# Fitting a nanobody to a WD40 repeat protein

A surface that mixes greasy side chains, exposed backbone and acidic groups poses a compound problem: a binder must cover the hydrocarbon while giving partners to the polar atoms it buries. Here that surface belongs to a WD40 repeat domain-containing protein from Nonomuraea, and the binder is a nanobody. All structures and outcomes below are predictions from a structural model, plausible but never measured.

Target: MRVAKVPGQNSFMVASVALAADGRTVLAGYERGSVLVWDLSRGEQLATLPGHSSWIGGVALSDDGRVAVTISRGSGYVWNLADRRSPVRVGAIPRAGVDGEGLDLSADGRTAMIGGQLWNLSNPARPTLVNPVAKEVDGVSLSSDGQVALTTDGAGSATLWRIADPARPVKVAEVAGVGELDLDYLTMYDVKESPGSQATTRCRQ

Starting nanobody: EVQLVESGGGLVQAGESLRLSCAASGSISGALLIGWYRQPPGKQREGVAAIIVGVILYYAESVKGRFAISKANAKNTVYLQMNSLRPEDTAVYYCKVQLRNRNYWGQGTQVTVSS

Computed backbone of the complex, before any changes:
């Protein structure tokens, strides 16, 4: 078992972790703003993502590990990790994390939920706020194709949204008592239970 | 939601040991991050120990060689073994678990080490 080292950190703790679907690329975000890139298959630290100066509230990766989003309160960045040893910061997301907690990214890296806000990252150099889907959320999840979202609030309820047309999010269902839910399982079943909905859902692994 | 409940804290003498437990209400076997944090009196919260993606261990320099993090997946429980305790280890200790993109925190357990 390997002991991780984060360059330039004093008395720090890992705050957020993401693992790409390929099982290889890991991001680890730290309390003082460092984000470390790992190749898990080689056990190798590859790079550090600079620019955040405070607590990392979330990190996310596309399935292939080539697109990353990192957020701290008030700031967010989009990264190109095609060369994971030489990450490139390609875009910025102003006011990231100020309206709620949570970060999730679609499998292709083109859609993000940040708090209750839906962002288009098709041009990662110019992230675009598409719609504020919900307020006062403490968690979010996206389906792999970016067409369905789940938001949770601090009262223990969850809301399922169809966001296939991101300009027109549609509330599909509300679920109480979600403390035991498997997010991949819930997404699949909640979409199937929606009256009149034809939403497409991908089962997450 | 997963609930985390810490236990095992208390008042001890310097040099003694404690084992903290953190019981989870659901499975933690797939957690991306499992960690222990502490908040000393009048200070900001600081990291103590973590397991990253089930295989990478992290320890704060002040606790290396004295503390050990572990988990028992069958019991959905995370442990922190604290040996050779010092008065500066006095703090409220919190466990944290990240399942995919969701973070869960316990409410904390007090550890007080008298000189």
């Amino acid at each position: 078992m390997r002991v991780a080292k984060v360059p330039g950190q004093n008395s720090f703790m890992v705050a957020s972790v993401a693992l790409a679907a390929d099982g290889r690329t890991v991001l680890a975000g730290y309390e003082r703003g460092s984000v470390l890139v790992w190749d898990l298959s080689r056990g190798e630290q590859l790079a550090t993502l600079p620019g955040h100066s405070s607590w990392i509230g979330g990190v996310a990766l596309s399935d292939d590990g080539r697109v990353a989003v990192t957020i701290s309160r008030g700031s967010g960045y989009v990264w190109n990790l095609a060369d994971r040893r030489s990450p490139v910061r390609v875009g910025a997301i102003p006011r990231a994390g100020v309206d709620g907690e949570g970060l999730d990214l679609s499998a292709d890296g083109r859609t993000a939920m940040i708090g209750g806000q839906l962002w288009n990252l098709s041009n990662p150099a110019r992230p675009t706020l598409v719609n504020p889907v919900a307020k006062e959320v403490d968690g979010v999840s996206l389906s792999s194709d970016g067409q369905v979202a789940l938001t949770t609030d601090g009262a223990g309820s969850a809301t399922l949204w169809r966001i296939a047309d991101p300009a027109r999010p549609v509330k599909v269902a509300e679920v109480a008592g979600v403390g035991e839910l498997d997010l991949d399982y819930l997404t699949m079943y909640d979409v199937k239970e929606s009256p009149g909905s034809q939403a497409t859902t991908r089962c997450r692994q | 939601e997963v609930q985390l409940v810490e236990s095992g804290g208390g008042l001890v003498q310097a040099g003694e040991s404690l084992r903290l437990s953190c019981a989870a209400s659901g499975s933690i076997s797939g957690a991306l991050l499992i960690g222990w944090y502490r908040q000393p009196p009048g200070k900001q919260r600081e990291g103590v120990a973590a397991i990253i993606v089930g295989v990478i261990l992290y320890y704060a320099e002040s606790v290396k060689g004295r503390f050990a993090i572990s988990k028992a997946n069958a019991k959905n429980t995370v442990y922190l073994q604290m040996n050779s305790l010092r008065p500066e280890d006095t703090a409220v200790y919190y466990c944290k678990v990240q399942l995919r993109n969701r973070n869960y925190w316990g409410q904390g357990t007090q550890v007080t080490v008298s000189s």

Numbering is sequential along each chain, with no antibody scheme applied. Every change is made in the binder, on the best design so far, and is judged against that design.

## 1. Ser29Ala and Leu57Met

This mutant is predicted to improve binding and becomes the best design so far. Position 29, in CDR1, has no lasting target contact before or after. In CDR2, Met57 rests against target Met1 and hydrogen-bonds, backbone to backbone, with target Arg2 and Ala4, just as leucine does. These contacts do not explain the gain.

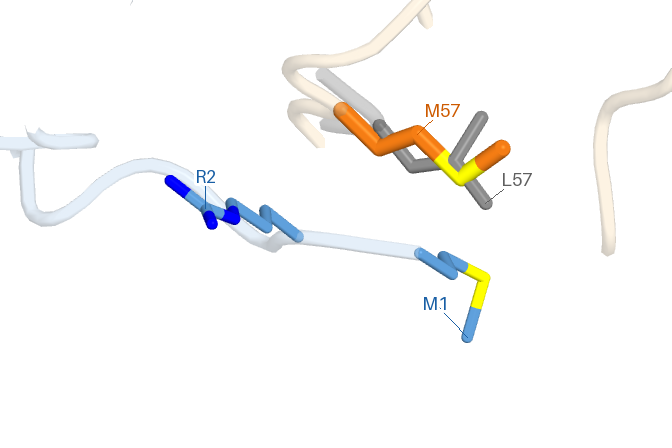
Leu57Met beside target Met1 and Arg2, with the old side chain gray, the new one orange and target residues blue. The close-ups each come from a single predicted structure, whose polar contacts are dashed; only those that persist from model to model count as bonds in the text.

## 2. Gln98Trp and Leu99Asn

The prediction for this CDR3 pair is strongly unfavorable, and no reliable complex emerges. Gln98 lies against target Val17 and hydrogen-bonds to its backbone, whereas Leu99 has no steady partner. A bulky indole may be unable to replace that amide, though the two changes are not separated.

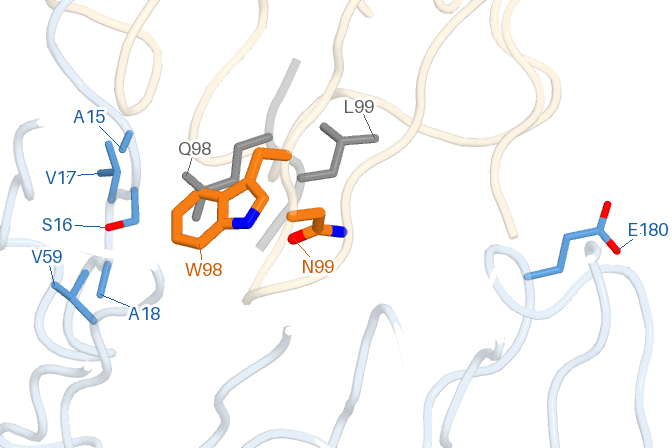
Gln98Trp and Leu99Asn near target Ala15, Ser16, Val17 and Glu180.

## 3. Tyr58Leu, Asn101Arg and Tyr104His

With these changes, binding is expected to decrease. Tyr58, by now nestled among target Ala4, Val6, Phe12 and Val14, gives way to a leucine touching target Tyr30. Arg101 gains a salt bridge to target Asp104 but loses asparagine's hydrogen bonds to the backbone of target Leu103 and Val140, possibly a poor trade. The binder's His104 only grazes target Asp184.

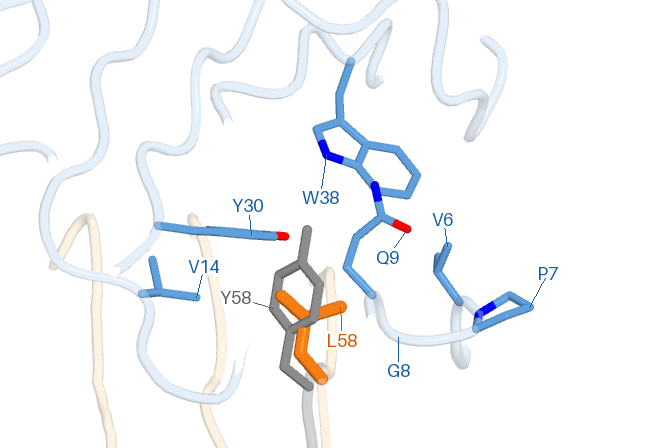
Tyr58Leu with target Val6, Val14, Tyr30 and Trp38.

## 4. Val53Trp and Val55Asn

These CDR2 changes produce a large predicted loss in binding, leaving the binder's placement uncertain. Val53 sits against target Val26 and Leu40, where tryptophan may be too big. Val55 makes a backbone hydrogen bond to target Arg2, which asparagine could in principle keep.

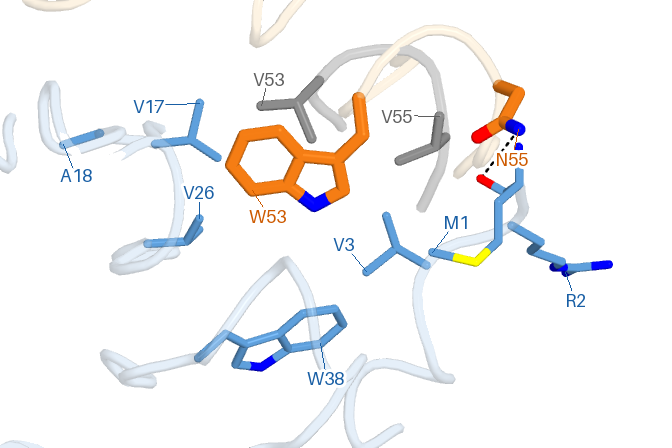
Val53Trp and Val55Asn near target Arg2, Val17, Val26 and Trp38.

## 5. Val53Ile and Arg102Asp

This mutant is predicted to weaken binding sharply and finds no dependable docking. Isoleucine adds a carbon beside target Val26 and Leu40. Aspartate replaces a CDR3 arginine that hydrogen-bonds to target Ser141, reversing the charge near an acidic region. Either crowding or repulsion could be responsible.

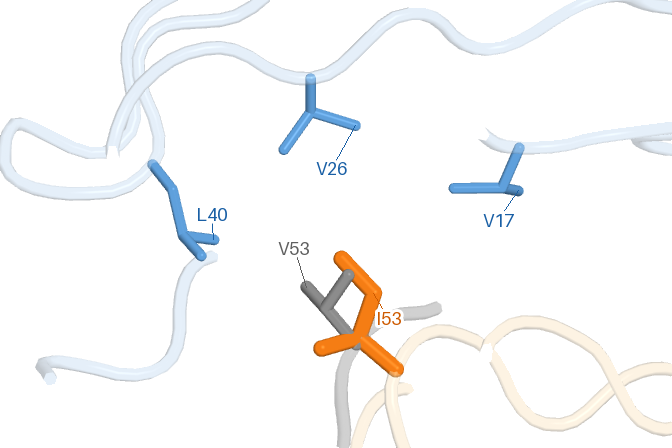
Val53Ile with target Val17, Val26 and Leu40.

## 6. Met57Glu

Met57Glu has essentially no predicted effect, so methionine stays. Glutamate touches target Val3 instead of Met1, and the backbone bonds to target Arg2 and Ala4 disappear. That so different a residue is tolerated suggests that position 57 contributes little.

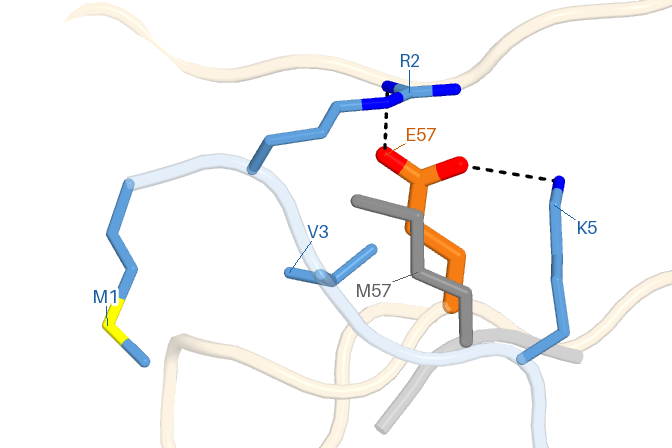
Met57Glu beside target Met1, Arg2, Val3 and Lys5.

## 7. Tyr58Trp and Gln98Ile

Binding is expected to fall steeply with this pair, and the model cannot settle on a complex. Tryptophan enlarges the ring lying among target Ala4, Val6, Phe12 and Val14. Isoleucine could still cover target Val17, but its side chain cannot hydrogen-bond to the backbone there.

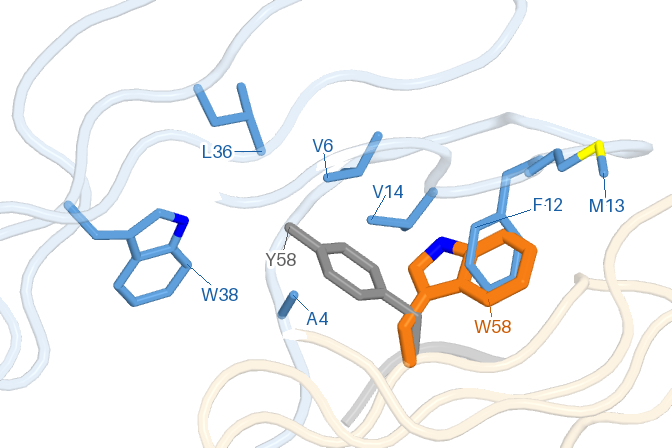
Tyr58Trp, laid onto the earlier design's pose, with target Ala4, Val6, Phe12 and Val14.

## 8. Leu33Val and Arg100His

Together these bring a large predicted loss, with no trustworthy binding geometry. Leu33, in CDR1, covers target Val14, Ala15 and Val17, and valine has less reach. Arg100, in CDR3, forms a salt bridge with target Asp104 that a shorter, mostly neutral histidine is unlikely to sustain.

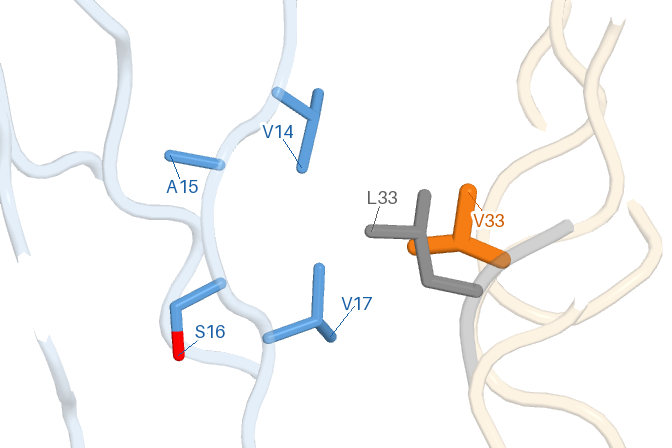
Leu33Val with target Val14, Ala15, Ser16 and Val17.

## 9. Gly30Asn, Met57Leu and Tyr58Glu

The predicted effect is stronger binding, and all three changes are carried forward. Glu58 leaves the tyrosine's nonpolar neighbors to lie against target Tyr30 and hydrogen-bond with it. Neither Asn30 in CDR1 nor the restored Leu57 holds a steady target contact. The carboxylate-phenol pairing is a plausible source of the gain, but this mutant does not isolate it.

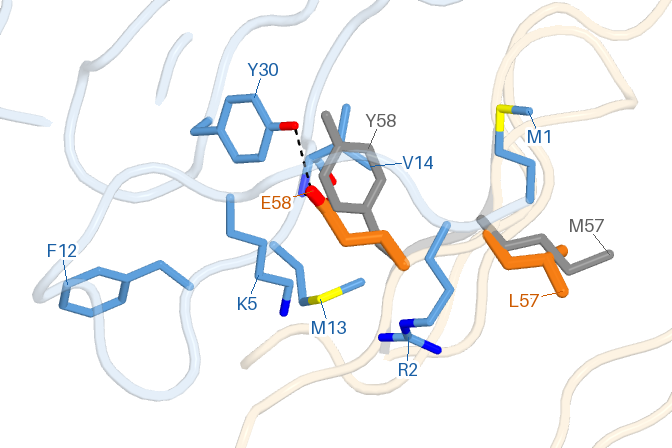
Tyr58Glu and Met57Leu near target Met1, Phe12, Met13 and Tyr30.

## 10. Val53Ala

Val53Ala is favorable in the prediction and joins the best design so far. Alanine keeps the contact with target Leu40 and gives up that with Val26. Since less side chain does better, the space is probably tight, consistent with the earlier tryptophan and isoleucine mutants.

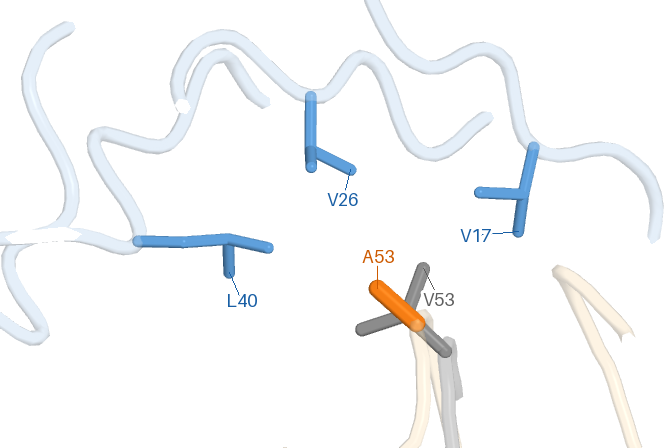
Val53Ala with target Val17, Val26 and Leu40.

## 11. Leu32Tyr and Arg102Pro

With this pair, binding is expected to drop markedly. Tyr32, in CDR1, keeps leucine's contacts with target Val17 and Leu19, reaches Ala18, and hydrogen-bonds to the Leu19 backbone. Pro102 meets target Glu180, replacing an arginine that only brushes the target, and binder Gln98 loses its packing against target Val17. Proline may distort CDR3; the added contacts, in any case, do not rescue the mutant.

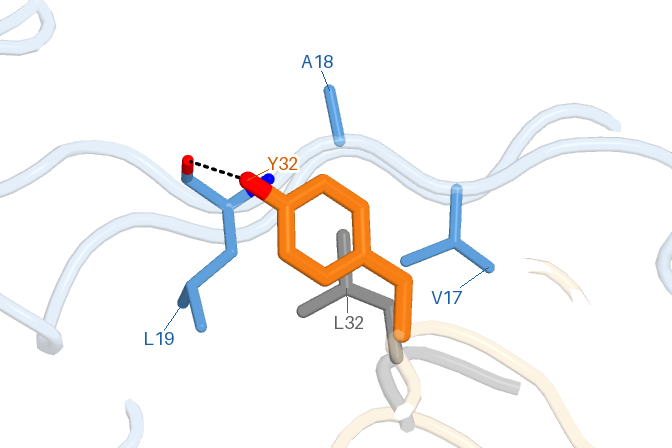
Leu32Tyr with target Val17, Ala18 and Leu19.

## 12. Val55Ile and Asn101Asp

These changes cause a large loss in predicted binding. Ile55 touches target Leu40 just as valine does. Asp101, however, loses the hydrogen bonds to the backbone of target Leu103 and Val140 and sets a negative charge beside target Asp104. This makes aspartate the likelier cause, despite its near-identical shape to asparagine.

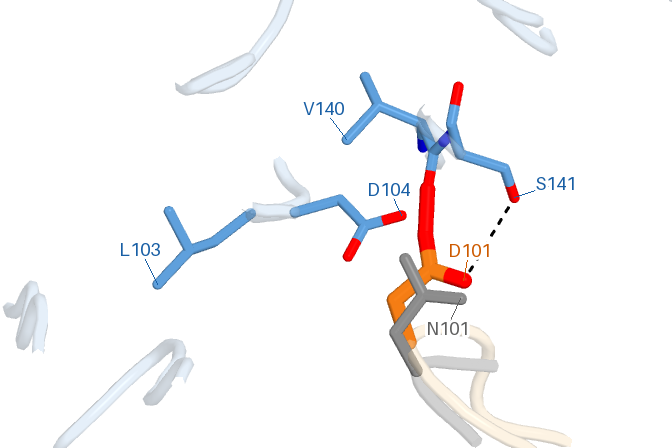
Asn101Asp with target Leu103, Asp104, Val140 and Ser141.

## 13. Glu58Arg

This single change is predicted to reduce binding greatly. Glutamate rests against target Met13 and Tyr30 and hydrogen-bonds to the latter, whereas arginine merely skims those residues and Trp38. The site appears to suit a compact hydrogen-bond acceptor better than a long, positive donor.

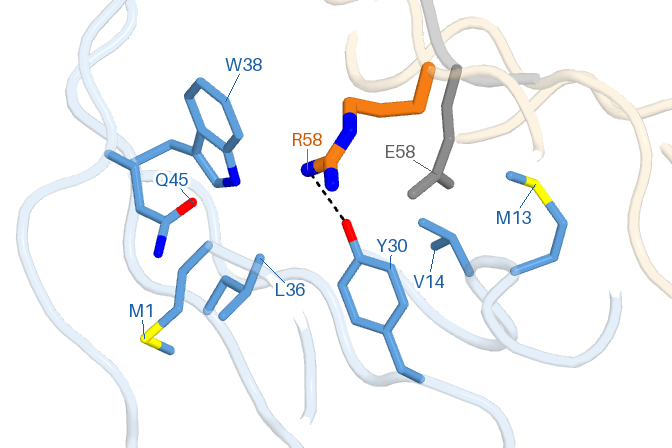
Glu58Arg with target Met13, Tyr30 and Trp38.

## 14. Leu32Phe, Leu33Phe and Tyr59Leu

The modelled outcome is very unfavorable, with no convincing complex. The two leucines together cover target Val14, Val17 and Leu19, while Tyr59, in CDR2, scarcely reaches target Met13. Phenylalanine preserves the greasy character, so the shape of the rigid rings may be the difficulty.

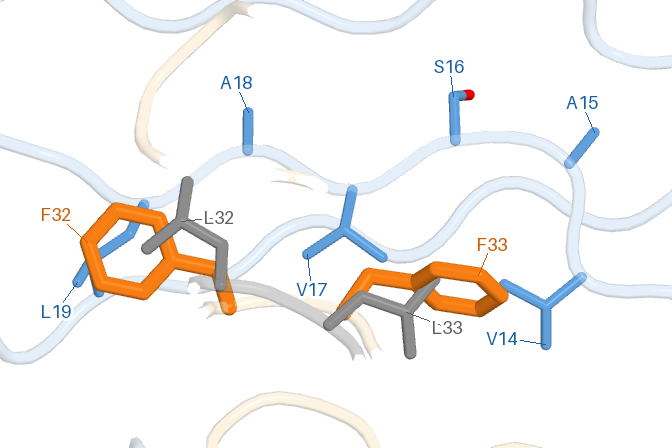
Leu32Phe and Leu33Phe with target Val14, Val17 and Leu19.

## 15. Glu58Leu and Gln98Thr

Binding is expected to decline severely here, and the binder's position becomes indefinite. Leucine cannot supply glutamate's hydrogen bond to target Tyr30, and threonine may be too short to reach the backbone of target Val17. Both polar anchors are put at risk at once.

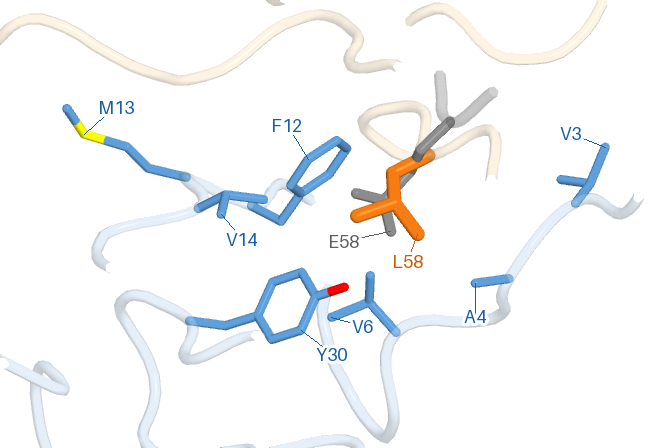
Glu58Leu with target Phe12, Met13, Val14 and Tyr30.

## 16. Ala53Leu and Asn101Pro

This pair produces a large predicted loss. Leu53 spreads from target Leu40 to Val17, Leu19 and Val26, but the binder shifts, and its Leu32 and Ile56 lose target Leu19 and Leu40 respectively. Pro101 touches target Val140 and Ser141 without asparagine's hydrogen bonds. A new salt bridge from binder Arg102 to target Asp138 does not compensate.

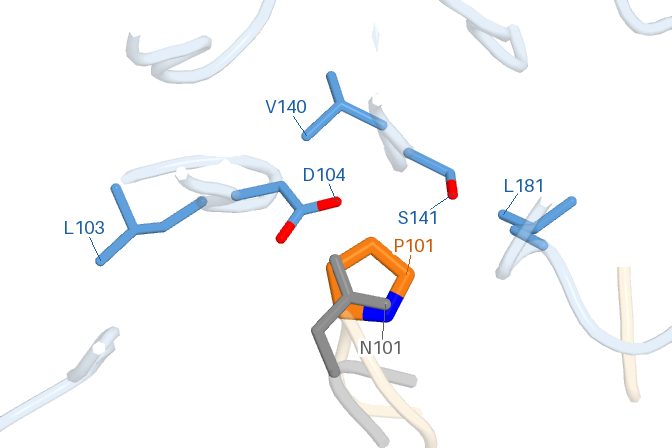
Asn101Pro with target Leu103, Asp104, Val140 and Ser141.

## 17. Val55Ala, Ile56Leu and Leu99Met

This mutant is predicted to weaken binding. Ala55 still touches target Leu40, Leu56 retains target Trp38 and Leu40, and Met99 meets target Glu180 more fully than leucine does. Binder Asn101, although unchanged, loses its hydrogen bond to the backbone of target Leu103, which may contribute.

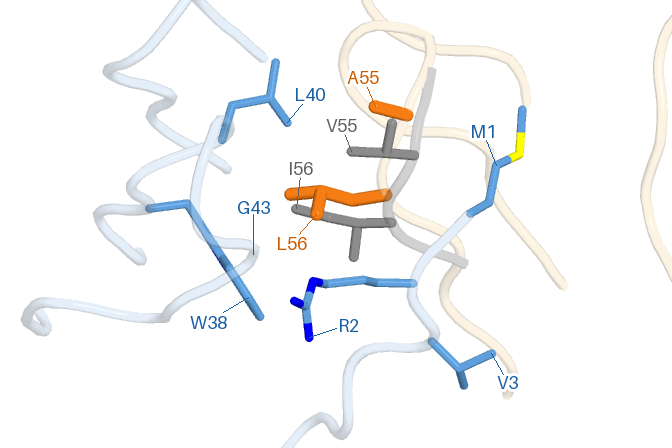
Ile56Leu and Val55Ala near target Met1, Trp38 and Leu40.

## What the target asks of a binder

The best design overall is mutant 10, which carries Ser29Ala, Gly30Asn, Val53Ala and Tyr58Glu, with position 57 back at leucine. Its interface is modelled with confidence, and it is predicted to bind far better than the starting nanobody.

Final nanobody: EVQLVESGGGLVQAGESLRLSCAASGSIANALLIGWYRQPPGKQREGVAAIIAGVILEYAESVKGRFAISKANAKNTVYLQMNSLRPEDTAVYYCKVQLRNRNYWGQGTQVTVSS

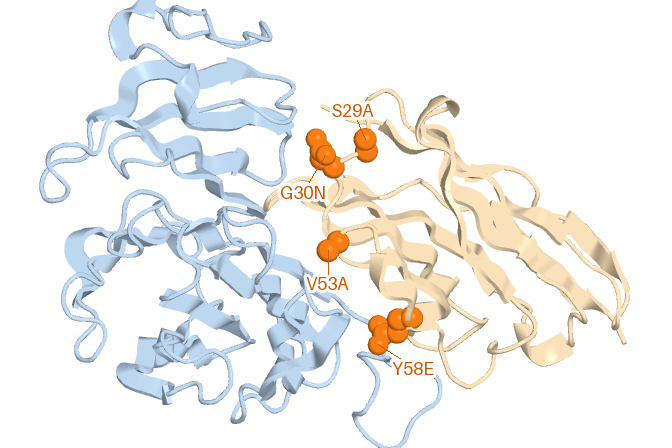
The final complex, with the target pale blue, the binder pale orange and side chains that differ from the start as orange spheres.

The predictions favor aliphatic cover of modest size. Binder Leu32, Leu33 and Ile52 lie over the target's Val14, Val17 and Leu19 patch, while Val55 and Ile56 gather around target Leu40. Position 53 does best as alanine, and position 57 seems permissive.

They also favor well-matched polar groups: glutamate at 58 for target Tyr30, arginine at 100 for target Asp104, and neutral amides at 98 and 101 for the backbone of target Val17, Leu103 and Val140. Binder Tyr37 and Lys96, never varied, bond to the backbone of target Val14 and Ala15.

They disfavor arginine at 58 and, on evidence from combined changes only, bulk at 53, aromatic rings at 32 and 33, acid or proline at 101 and 102, and replacement of Gln98. On this surface, extra contacts appear to count for less than a close fit that preserves these hydrogen bonds.